# Fitting a minibinder to a Bifidobacterium hydrolase

The starting design was a 94-residue minibinder that rested its first two helices against a HAD-superfamily hydrolase from Bifidobacterium. Every structure and binding outcome here is a computer prediction, not a measurement.

Target sequence: MLLKAVFCDLDGTTIDSEPLWHDGEIELATKNGGYWDEDLGWECSGKPVPEVAEHMIERGCTLSIEEIDVQLKAYVFKAEQERLPWIDGVKETLSSLREAGVPVMLVTTSPRPMAENIMQQADGLFLDYVCGDDDCAHKPDPAPYLLAAKKLGIAPEDMAKCVVLEDTFVGLEAGAASGATTIAQTCAIRTDTSSGPQFASIDGYEGIDAAALDGFVRQRLAR

Starting binder: NKEKDEKVMMTFPALYYFLESKGKSKAKKVASKFLAKKADELDEDELREDFSGLSNDDLLALIEGFEGEADEDMSKEEMLDLLIDIVLDIAENN

This is the structural model for those sequences.
Amino acid sequence: MLLKAVFCDLDGTTIDSEPLWHDGEIELATKNGGYWDEDLGWECSGKPVPEVAEHMIERGCTLSIEEIDVQLKAYVFKAEQERLPWIDGVKETLSSLREAGVPVMLVTTSPRPMAENIMQQADGLFLDYVCGDDDCAHKPDPAPYLLAAKKLGIAPEDMAKCVVLEDTFVGLEAGAASGATTIAQTCAIRTDTSSGPQFASIDGYEGIDAAALDGFVRQRLAR
Amino acid sequence: NKEKDEKVMMTFPALYYFLESKGKSKAKKVASKFLAKKADELDEDELREDFSGLSNDDLLALIEGFEGEADEDMSKEEMLDLLIDIVLDIAENN
Repeated sequence: MLLKAVFCDLDGTTIDSEPLWHDGEIELATKNGGYWDEDLGWECSGKPVPEVAEHMIERGCTLSIEEIDVQLKAYVFKAEQERLPWIDGVKETLSSLREAGVPVMLVTTSPRPMAENIMQQADGLFLDYVCGDDDCAHKPDPAPYLLAAKKLGIAPEDMAKCVVLEDTFVGLEAGAASGATTIAQTCAIRTDTSSGPQFASIDGYEGIDAAALDGFVRQRLAR
Repeated sequence: NKEKDEKVMMTFPALYYFLESKGKSKAKKVASKFLAKKADELDEDELREDFSGLSNDDLLALIEGFEGEADEDMSKEEMLDLLIDIVLDIAENN
């Protein structure tokens, strides 16, 4: 097996977090004189939280942009702390990597307390993590993925033998810039990433095990 | 004492993001130490040591984040006592 490691993004890649964001938006809007629904959530999906907040205010929410930003992030944090919404099949994929002796790292923008909670809920499926509180440049800079590889003792020239799983353009750019075999997960987002820098795409985790991910590395290196 | 935990008690995550929005990185770091802890994992002496390393401006930001009231005349020790009481109360209700 050529595959040396797998680096996993969290949101939209290993967990289906968008519904939690939409639930928080609906909760805040309806409790504060506004109107919001799932369709509006998807229309604003992927936008910076202050921009979503502007749309919520336009629809009657009486909270300020700053109040929405703080309270929405806190809502999602609390929901994920209680239970992570794992994408179907992802735990089986991660288990197959562990059984094959391939280290798996979480690479997330989440704060360290959330990363520690994620590690607990993953119950050994991640070996270690890089999080938003680590002292390195943020995505789309490759630094988070290079730091994760460094923690595993993987030399930069071996990055092509590592897989990065990401869902957004920002994350896909970070993975590709690191030199990793970057694979787009498309199942939990509505943004069309087909123009992105990834080597390949997957739609969910059905049929995606250690051998399949090693197969992407072999295909990439054969080019 | 206070019973409006869902409003007055910014949850620990809300406090974290409030401090982030104010650019209070040291206070945010201290807050993050107790975000994932259970009530029985919190140690008052440890909290006091952590809070005592912060500037008065950072302590005021923490009190504001918890929607507490700080008087300009409060000593640092009075602010520490207040913050520790708030954190322990929140932890008992989460």

On the binder's first helix, Pro13 and Tyr17 lay against a target helix, both touching its Ala74 and Phe77, with the tyrosine also reaching Val70 and Lys73. Binder Tyr16 leaned on Pro111 and hydrogen-bonded to Asp133, both in target loops. From the binder's second helix, Ser32, Leu35 and Ala36 gathered around target Pro113. Leu35 also met target Phe77 and made a backbone hydrogen bond to Gln81.

Each mutant was made from the best design so far, the incumbent, and compared with it. Edits always refer to binder residues.

## 1. Tyr17Gln

Tyr17Gln reduced predicted binding. The tyrosine had covered target Val70, Lys73, Ala74 and Phe77, and with glutamine the model found no dependable placement for the binder. A smaller, polar amide was probably a poor substitute for a ring on this largely nonpolar surface.

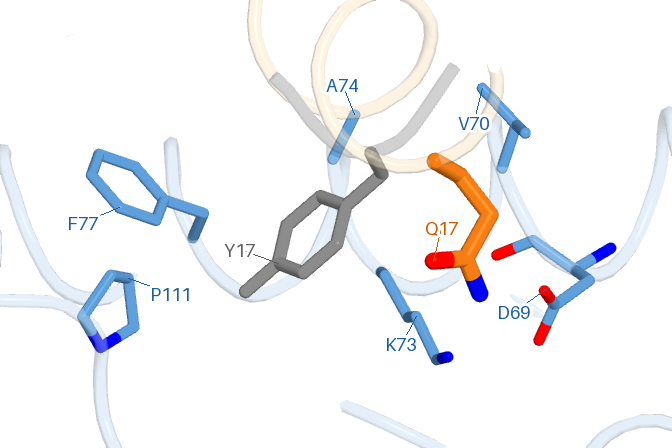
Tyr17Gln overlaid on the incumbent's pose, with the old side chain gray, the new one orange, and target residues including Val70, Lys73, Ala74 and Phe77 blue. The close-ups each come from a single predicted structure, whose polar contacts are dashed; a bond that most other predictions lack is treated as absent in the text.

## 2. Ala14Val + Tyr16Phe + Tyr17Lys + Phe18Trp

Ala14Val + Tyr16Phe + Tyr17Lys + Phe18Trp was less likely to bind, by the model. Binder Ala14 and Phe18 had only grazed the target near Val70, whereas both tyrosines were well engaged. Losing the hydroxyl that could bond to target Asp133, or trading the ring at position 17 for a charge, might explain the result. The mutant's pose was uncertain, however, and no single edit could be blamed.

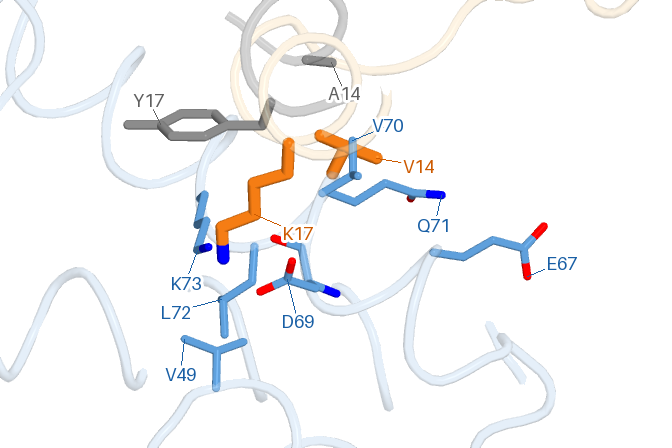
Tyr17Lys and Ala14Val overlaid on the incumbent's pose, with target residues including Asp69, Val70 and Lys73.

## 3. Ser32Ile

Ser32Ile was predicted to be harmful. Serine had sat against target Pro113, and the mutant could not be docked convincingly. Isoleucine branches right next to the backbone, which may have been awkward here, though the contacts did not establish a cause.

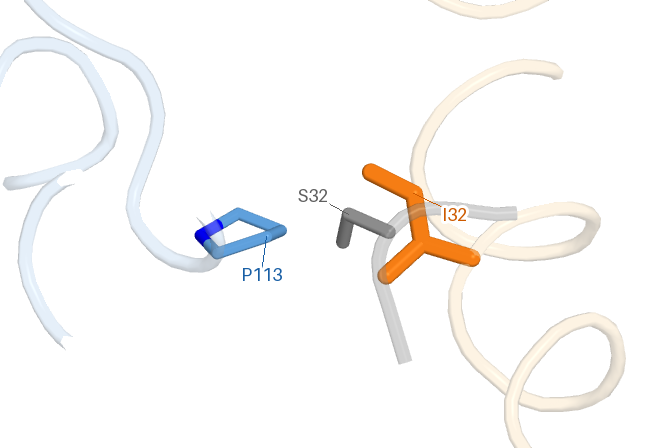
Ser32Ile beside target Pro113.

## 4. Met10Phe + Thr11Ile + Tyr16Leu + Ser32Ile

Predicted binding fell with Met10Phe + Thr11Ile + Tyr16Leu + Ser32Ile. Binder Met10 and Thr11 had made no lasting contact, but Tyr16 had a hydrogen bond to target Asp133 that a leucine side chain cannot supply. No reliable pose emerged. Since Ser32Ile was already unfavorable alone, the effect of the other edits remained unclear.

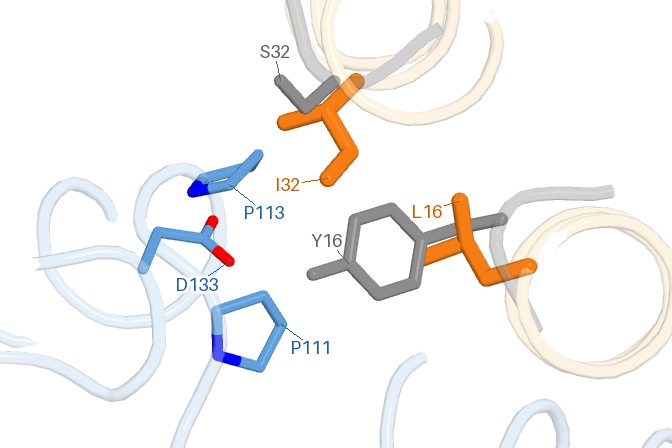
Tyr16Leu and Ser32Ile overlaid on the incumbent's pose, near target Pro111, Pro113 and Asp133.

## 5. Ser32Trp

Ser32Trp left predicted binding about unchanged. The binder shifted, and the indole spread over target Arg112, Pro113 and Glu116, where serine had touched only the proline. Size alone was therefore unlikely to have been isoleucine's problem. The wider contact brought no clear benefit, and the edit was not kept.

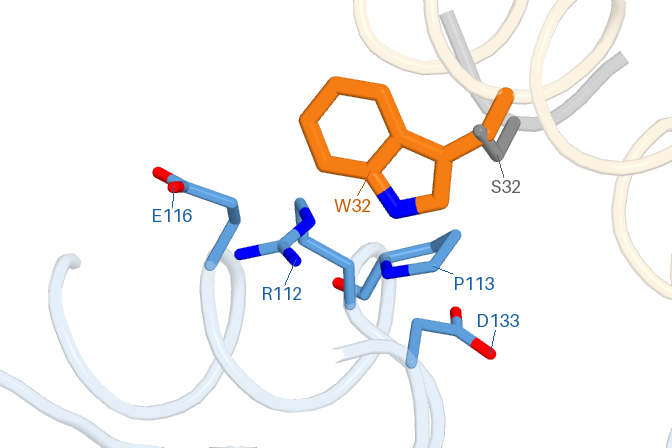
Ser32Trp with target Arg112, Pro113, Glu116 and Asp133.

## 6. Pro13Asp

The model rated Pro13Asp less likely to bind. Proline had rested on target Ala74 and Phe77, and the mutant had no well-defined position on the target. Burying a carboxylate against a methyl group and an aromatic ring strips it of water without offering a partner, a plausible cost here.

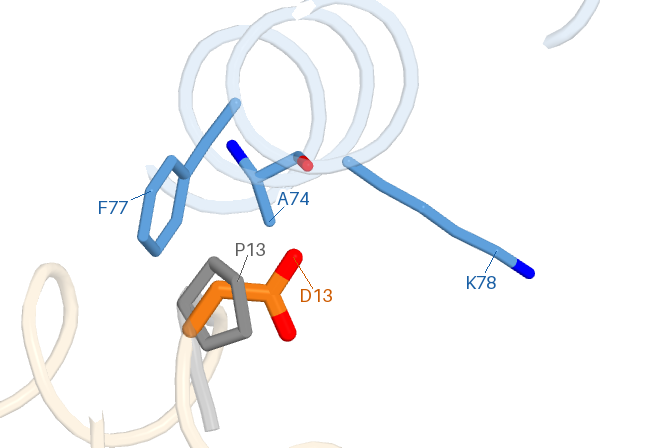
Pro13Asp with target Ala74, Phe77 and Lys78.

## 7. Leu35Gln

Leu35Gln was predicted to be harmless, but no help. Glutamine stayed on target Pro113 while giving up Phe77 and the backbone hydrogen bond to Gln81. As the pose shifted, binder Glu20 formed a salt bridge with target Lys73, and binder Ser32 a hydrogen bond to target Asp133. Gains and losses may have cancelled. The starting design remained the incumbent.

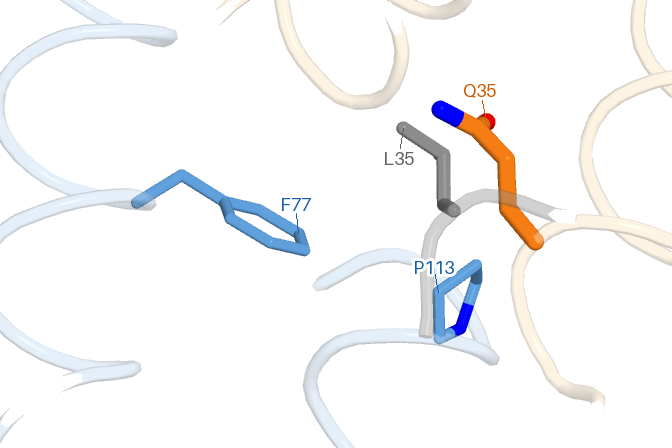
Leu35Gln with target Phe77 and Pro113.

## 8. Pro13Thr

Pro13Thr greatly improved predicted binding, and this mutant became the incumbent. Threonine kept target Ala74 and Phe77 and added Val70. The binder resettled, bringing its Glu6 against target Lys78 and its Met10 against target Gln71 and Ala74. Meanwhile, binder Tyr17 left target Val70 and Ala74, and binder Ser32 left target Pro113.

Proline lacks the backbone NH that a helix uses for hydrogen bonding. Replacing it with an uncharged residue may have let the first helix lie better along the target, without aspartate's burial penalty.

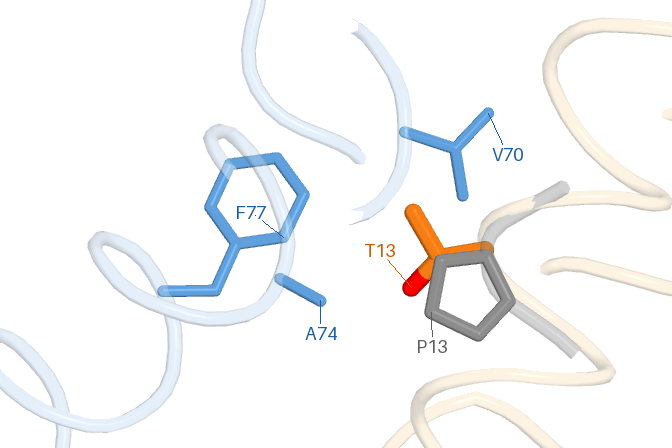
Pro13Thr with target Val70, Ala74 and Phe77, the old binder overlaid on the new pose.

## 9. Tyr16Asn

With Tyr16Asn, predicted binding dropped sharply. In the incumbent, the tyrosine lay against target Pro111 and Asp133, hydrogen-bonding to the Asp133 side chain and to the backbone of Gly132 and Asp133. The mutant yielded no trustworthy pose. Asparagine can form hydrogen bonds too, but it probably lacked the reach and flat surface to span these loops.

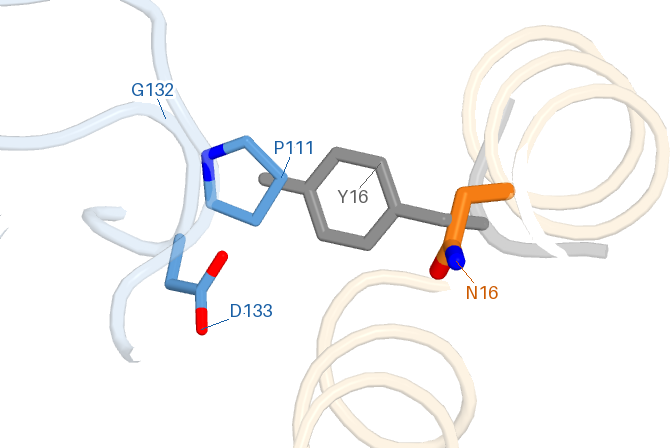
Tyr16Asn overlaid on the incumbent's pose, with target Pro111, Gly132 and Asp133.

## 10. Tyr16Leu

Tyr16Leu was predicted to be very harmful. The binder adopted a different pose, with leucine on target Leu127 instead of Pro111, Gly132 and Asp133. Neither a polar nor an aliphatic replacement had served, suggesting that the site favored tyrosine's combination of a ring and a distant hydroxyl.

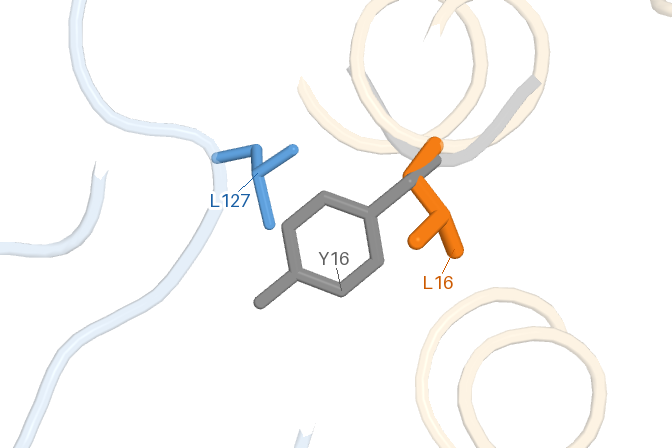
Tyr16Leu with target Leu127, the old binder overlaid on the new pose.

## 11. Tyr17Phe

Tyr17Phe made the design less likely to bind, by the model. Phenylalanine touched target Lys73 and Phe77 just as tyrosine had. Elsewhere, binder Ala36 picked up target Pro113, and binder Met10 lost target Gln71. The hydroxyl apparently mattered, but these contacts did not show why.

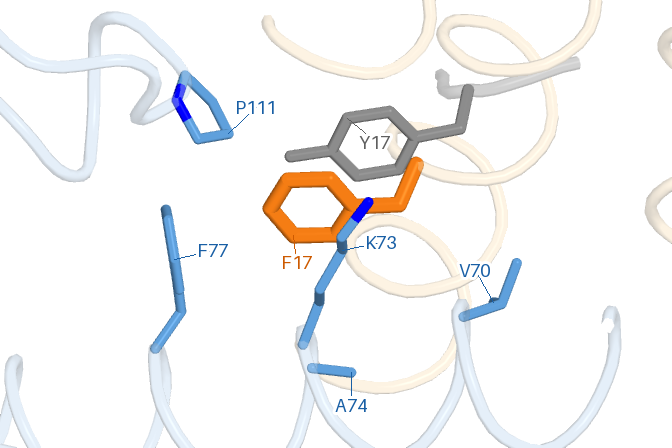
Tyr17Phe with target Val70, Lys73, Ala74, Phe77 and Pro111.

## 12. Glu6Gly

Glu6Gly greatly reduced predicted binding. The glutamate had lain against target Lys78 and formed a salt bridge with it, and the model could not place the mutant with confidence. Glycine removes the charge and also tends to loosen helices, so either effect could have contributed.

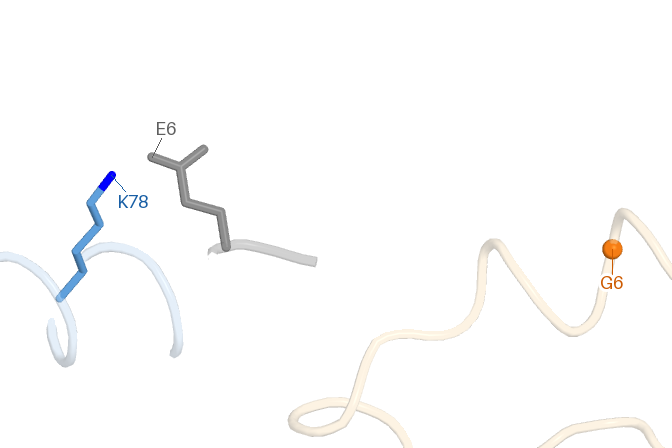
Glu6Gly overlaid on the incumbent's pose, beside target Lys78.

## 13. Ala36Gln

By the model, Ala36Gln was far less likely to bind. Alanine had only brushed target Gln81, Pro113 and Met114, yet the mutant had no settled pose. A polar amide may have been unwelcome beside proline and methionine, although such light contacts hardly explained so large a loss.

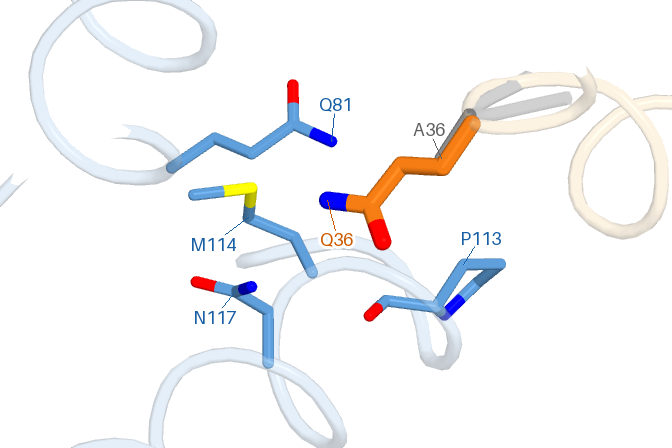
Ala36Gln with target Gln81, Pro113, Met114 and Asn117.

## 14. Thr13Ile

Thr13Ile was predicted to be helpful and was carried forward. Isoleucine retained target Val70 and Ala74 and exchanged Phe77 for Lys73. Binder Met9 gained target Ala74, while binder Met10 moved from there to Val70. The losses were binder Tyr17's contact with target Phe77 and a salt bridge from binder Lys29 to target Asp135.

Isoleucine branches like threonine but carries only hydrocarbon, which probably suited the nonpolar face of the target helix better.

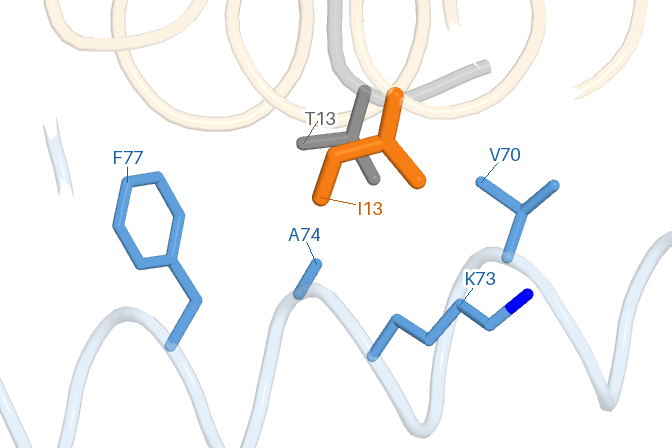
Thr13Ile with target Val70, Lys73, Ala74 and Phe77.

## 15. Ser21Leu

Predicted binding was essentially unchanged by Ser21Leu, so the incumbent stayed. Leucine reached target Glu66, where serine had made no consistent contact. Binder Tyr17 regained target Val70, binder Met10 traded target Val70 and Gln71 for Ala74 and Lys78, and binder Met9 lost Ala74. The packing seemed to be redistributed with little net gain.

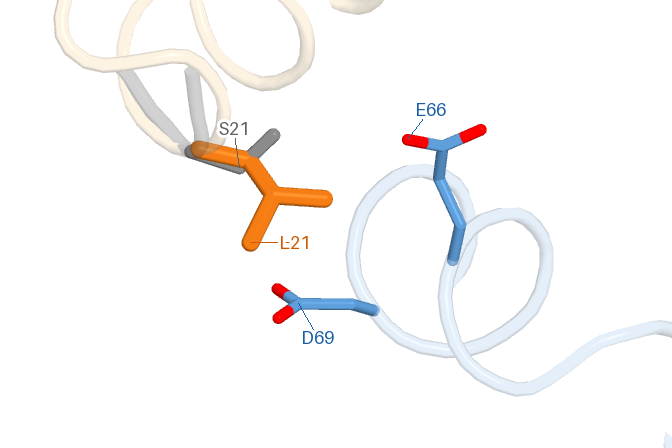
Ser21Leu with target Glu66 and Asp69, the old binder overlaid on the new pose.

## 16. Ala14Lys + Ser21Leu + Leu35Ala + Ala36Met

Ala14Lys + Ser21Leu + Leu35Ala + Ala36Met improved predicted binding, and all four edits entered the incumbent. In a shifted pose, binder Lys14 touched target Ala74 as well as Val70, and binder Leu21 lay on target Glu66 and Asp69. Position 35 moved from target Pro111 to Pro113, and position 36 from target Phe77 to Arg112 and Pro113. Binder Met9 and Met10 also changed partners, and binder Glu6 came near the like-charged target Glu82.

Shrinking one side chain while lengthening its neighbor may have seated the second helix better around target Pro113. No edit could take the credit alone, and Ser21Leu by itself had been neutral.

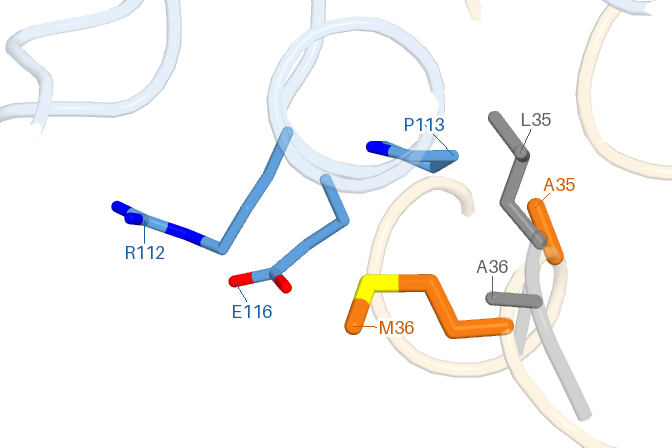
Ala36Met and Leu35Ala with target Arg112, Pro113 and Glu116, the old binder overlaid on the new pose.

## 17. Glu6Gln + Met10Asn + Ile13Met + Ala35Trp

Glu6Gln + Met10Asn + Ile13Met + Ala35Trp was predicted to be strongly harmful. It removed the charge paired with target Lys78 and put a short amide where methionine had covered target Ala74, Phe77 and Lys78. It also reshaped binder positions 13 and 35, both of which had touched target Pro113. No credible pose remained, and the individual effects could not be separated.

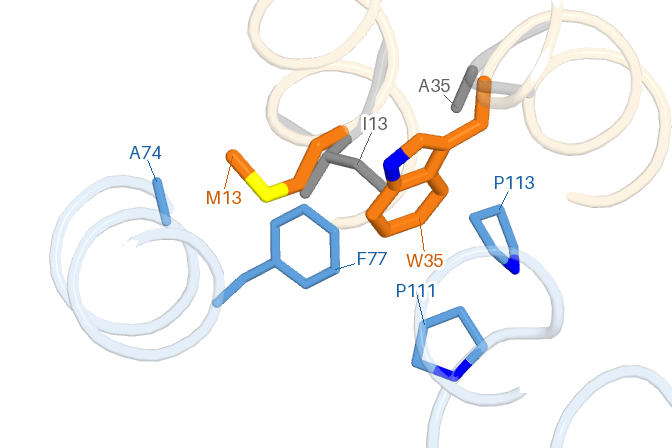
Ile13Met and Ala35Trp with target Ala74, Phe77, Pro111 and Pro113.

## The resulting design

The best design was mutant 16, which the model found far more likely to bind than the start and placed confidently on the target. Its net edits were Pro13Ile + Ala14Lys + Ser21Leu + Leu35Ala + Ala36Met.

Final binder: NKEKDEKVMMTFIKLYYFLELKGKSKAKKVASKFAMKKADELDEDELREDFSGLSNDDLLALIEGFEGEADEDMSKEEMLDLLIDIVLDIAENN

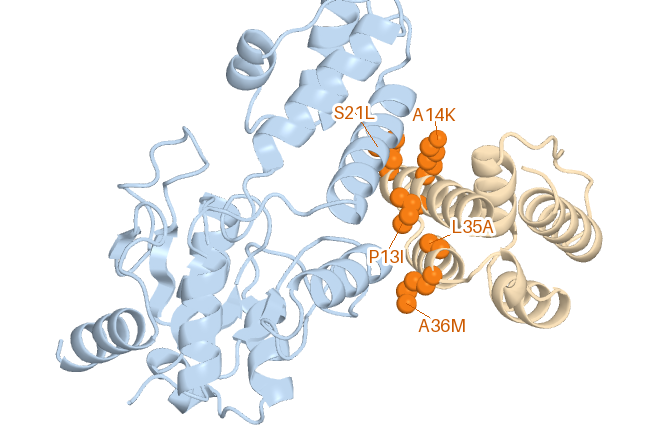
The final complex, with the target pale blue, the binder pale orange, and side chains that differ from the start as orange spheres.

## What this target wants from a binder

The predictions favored a helix laying nonpolar side chains along target Val70, Ala74 and Phe77. Binder position 13 gave the clearest gains: isoleucine was preferred to threonine, threonine to proline, and proline to aspartate. In the final pose, Ile13 met target Phe77 and Pro113, with binder Met9, Met10 and Lys14 covering more of the target helix.

They also favored tyrosine at binder positions 16 and 17. The first linked target Pro111 and Asp133, while the second covered the target helix, where even phenylalanine fell short.

Around this core, the final model paired binder Glu6, Glu20, Lys22 and Lys29 with target Lys78, Lys73, Glu66 and Asp135, respectively. Only Glu6 was edited, and the predictions favored keeping it. Near target Pro113, they accepted a small residue at binder position 35 beside methionine at 36, though only as part of a combined change.

By the model, the things to avoid were proline or aspartate at binder position 13, the loss of either tyrosine, glycine at 6, isoleucine at 32 and glutamine at 36.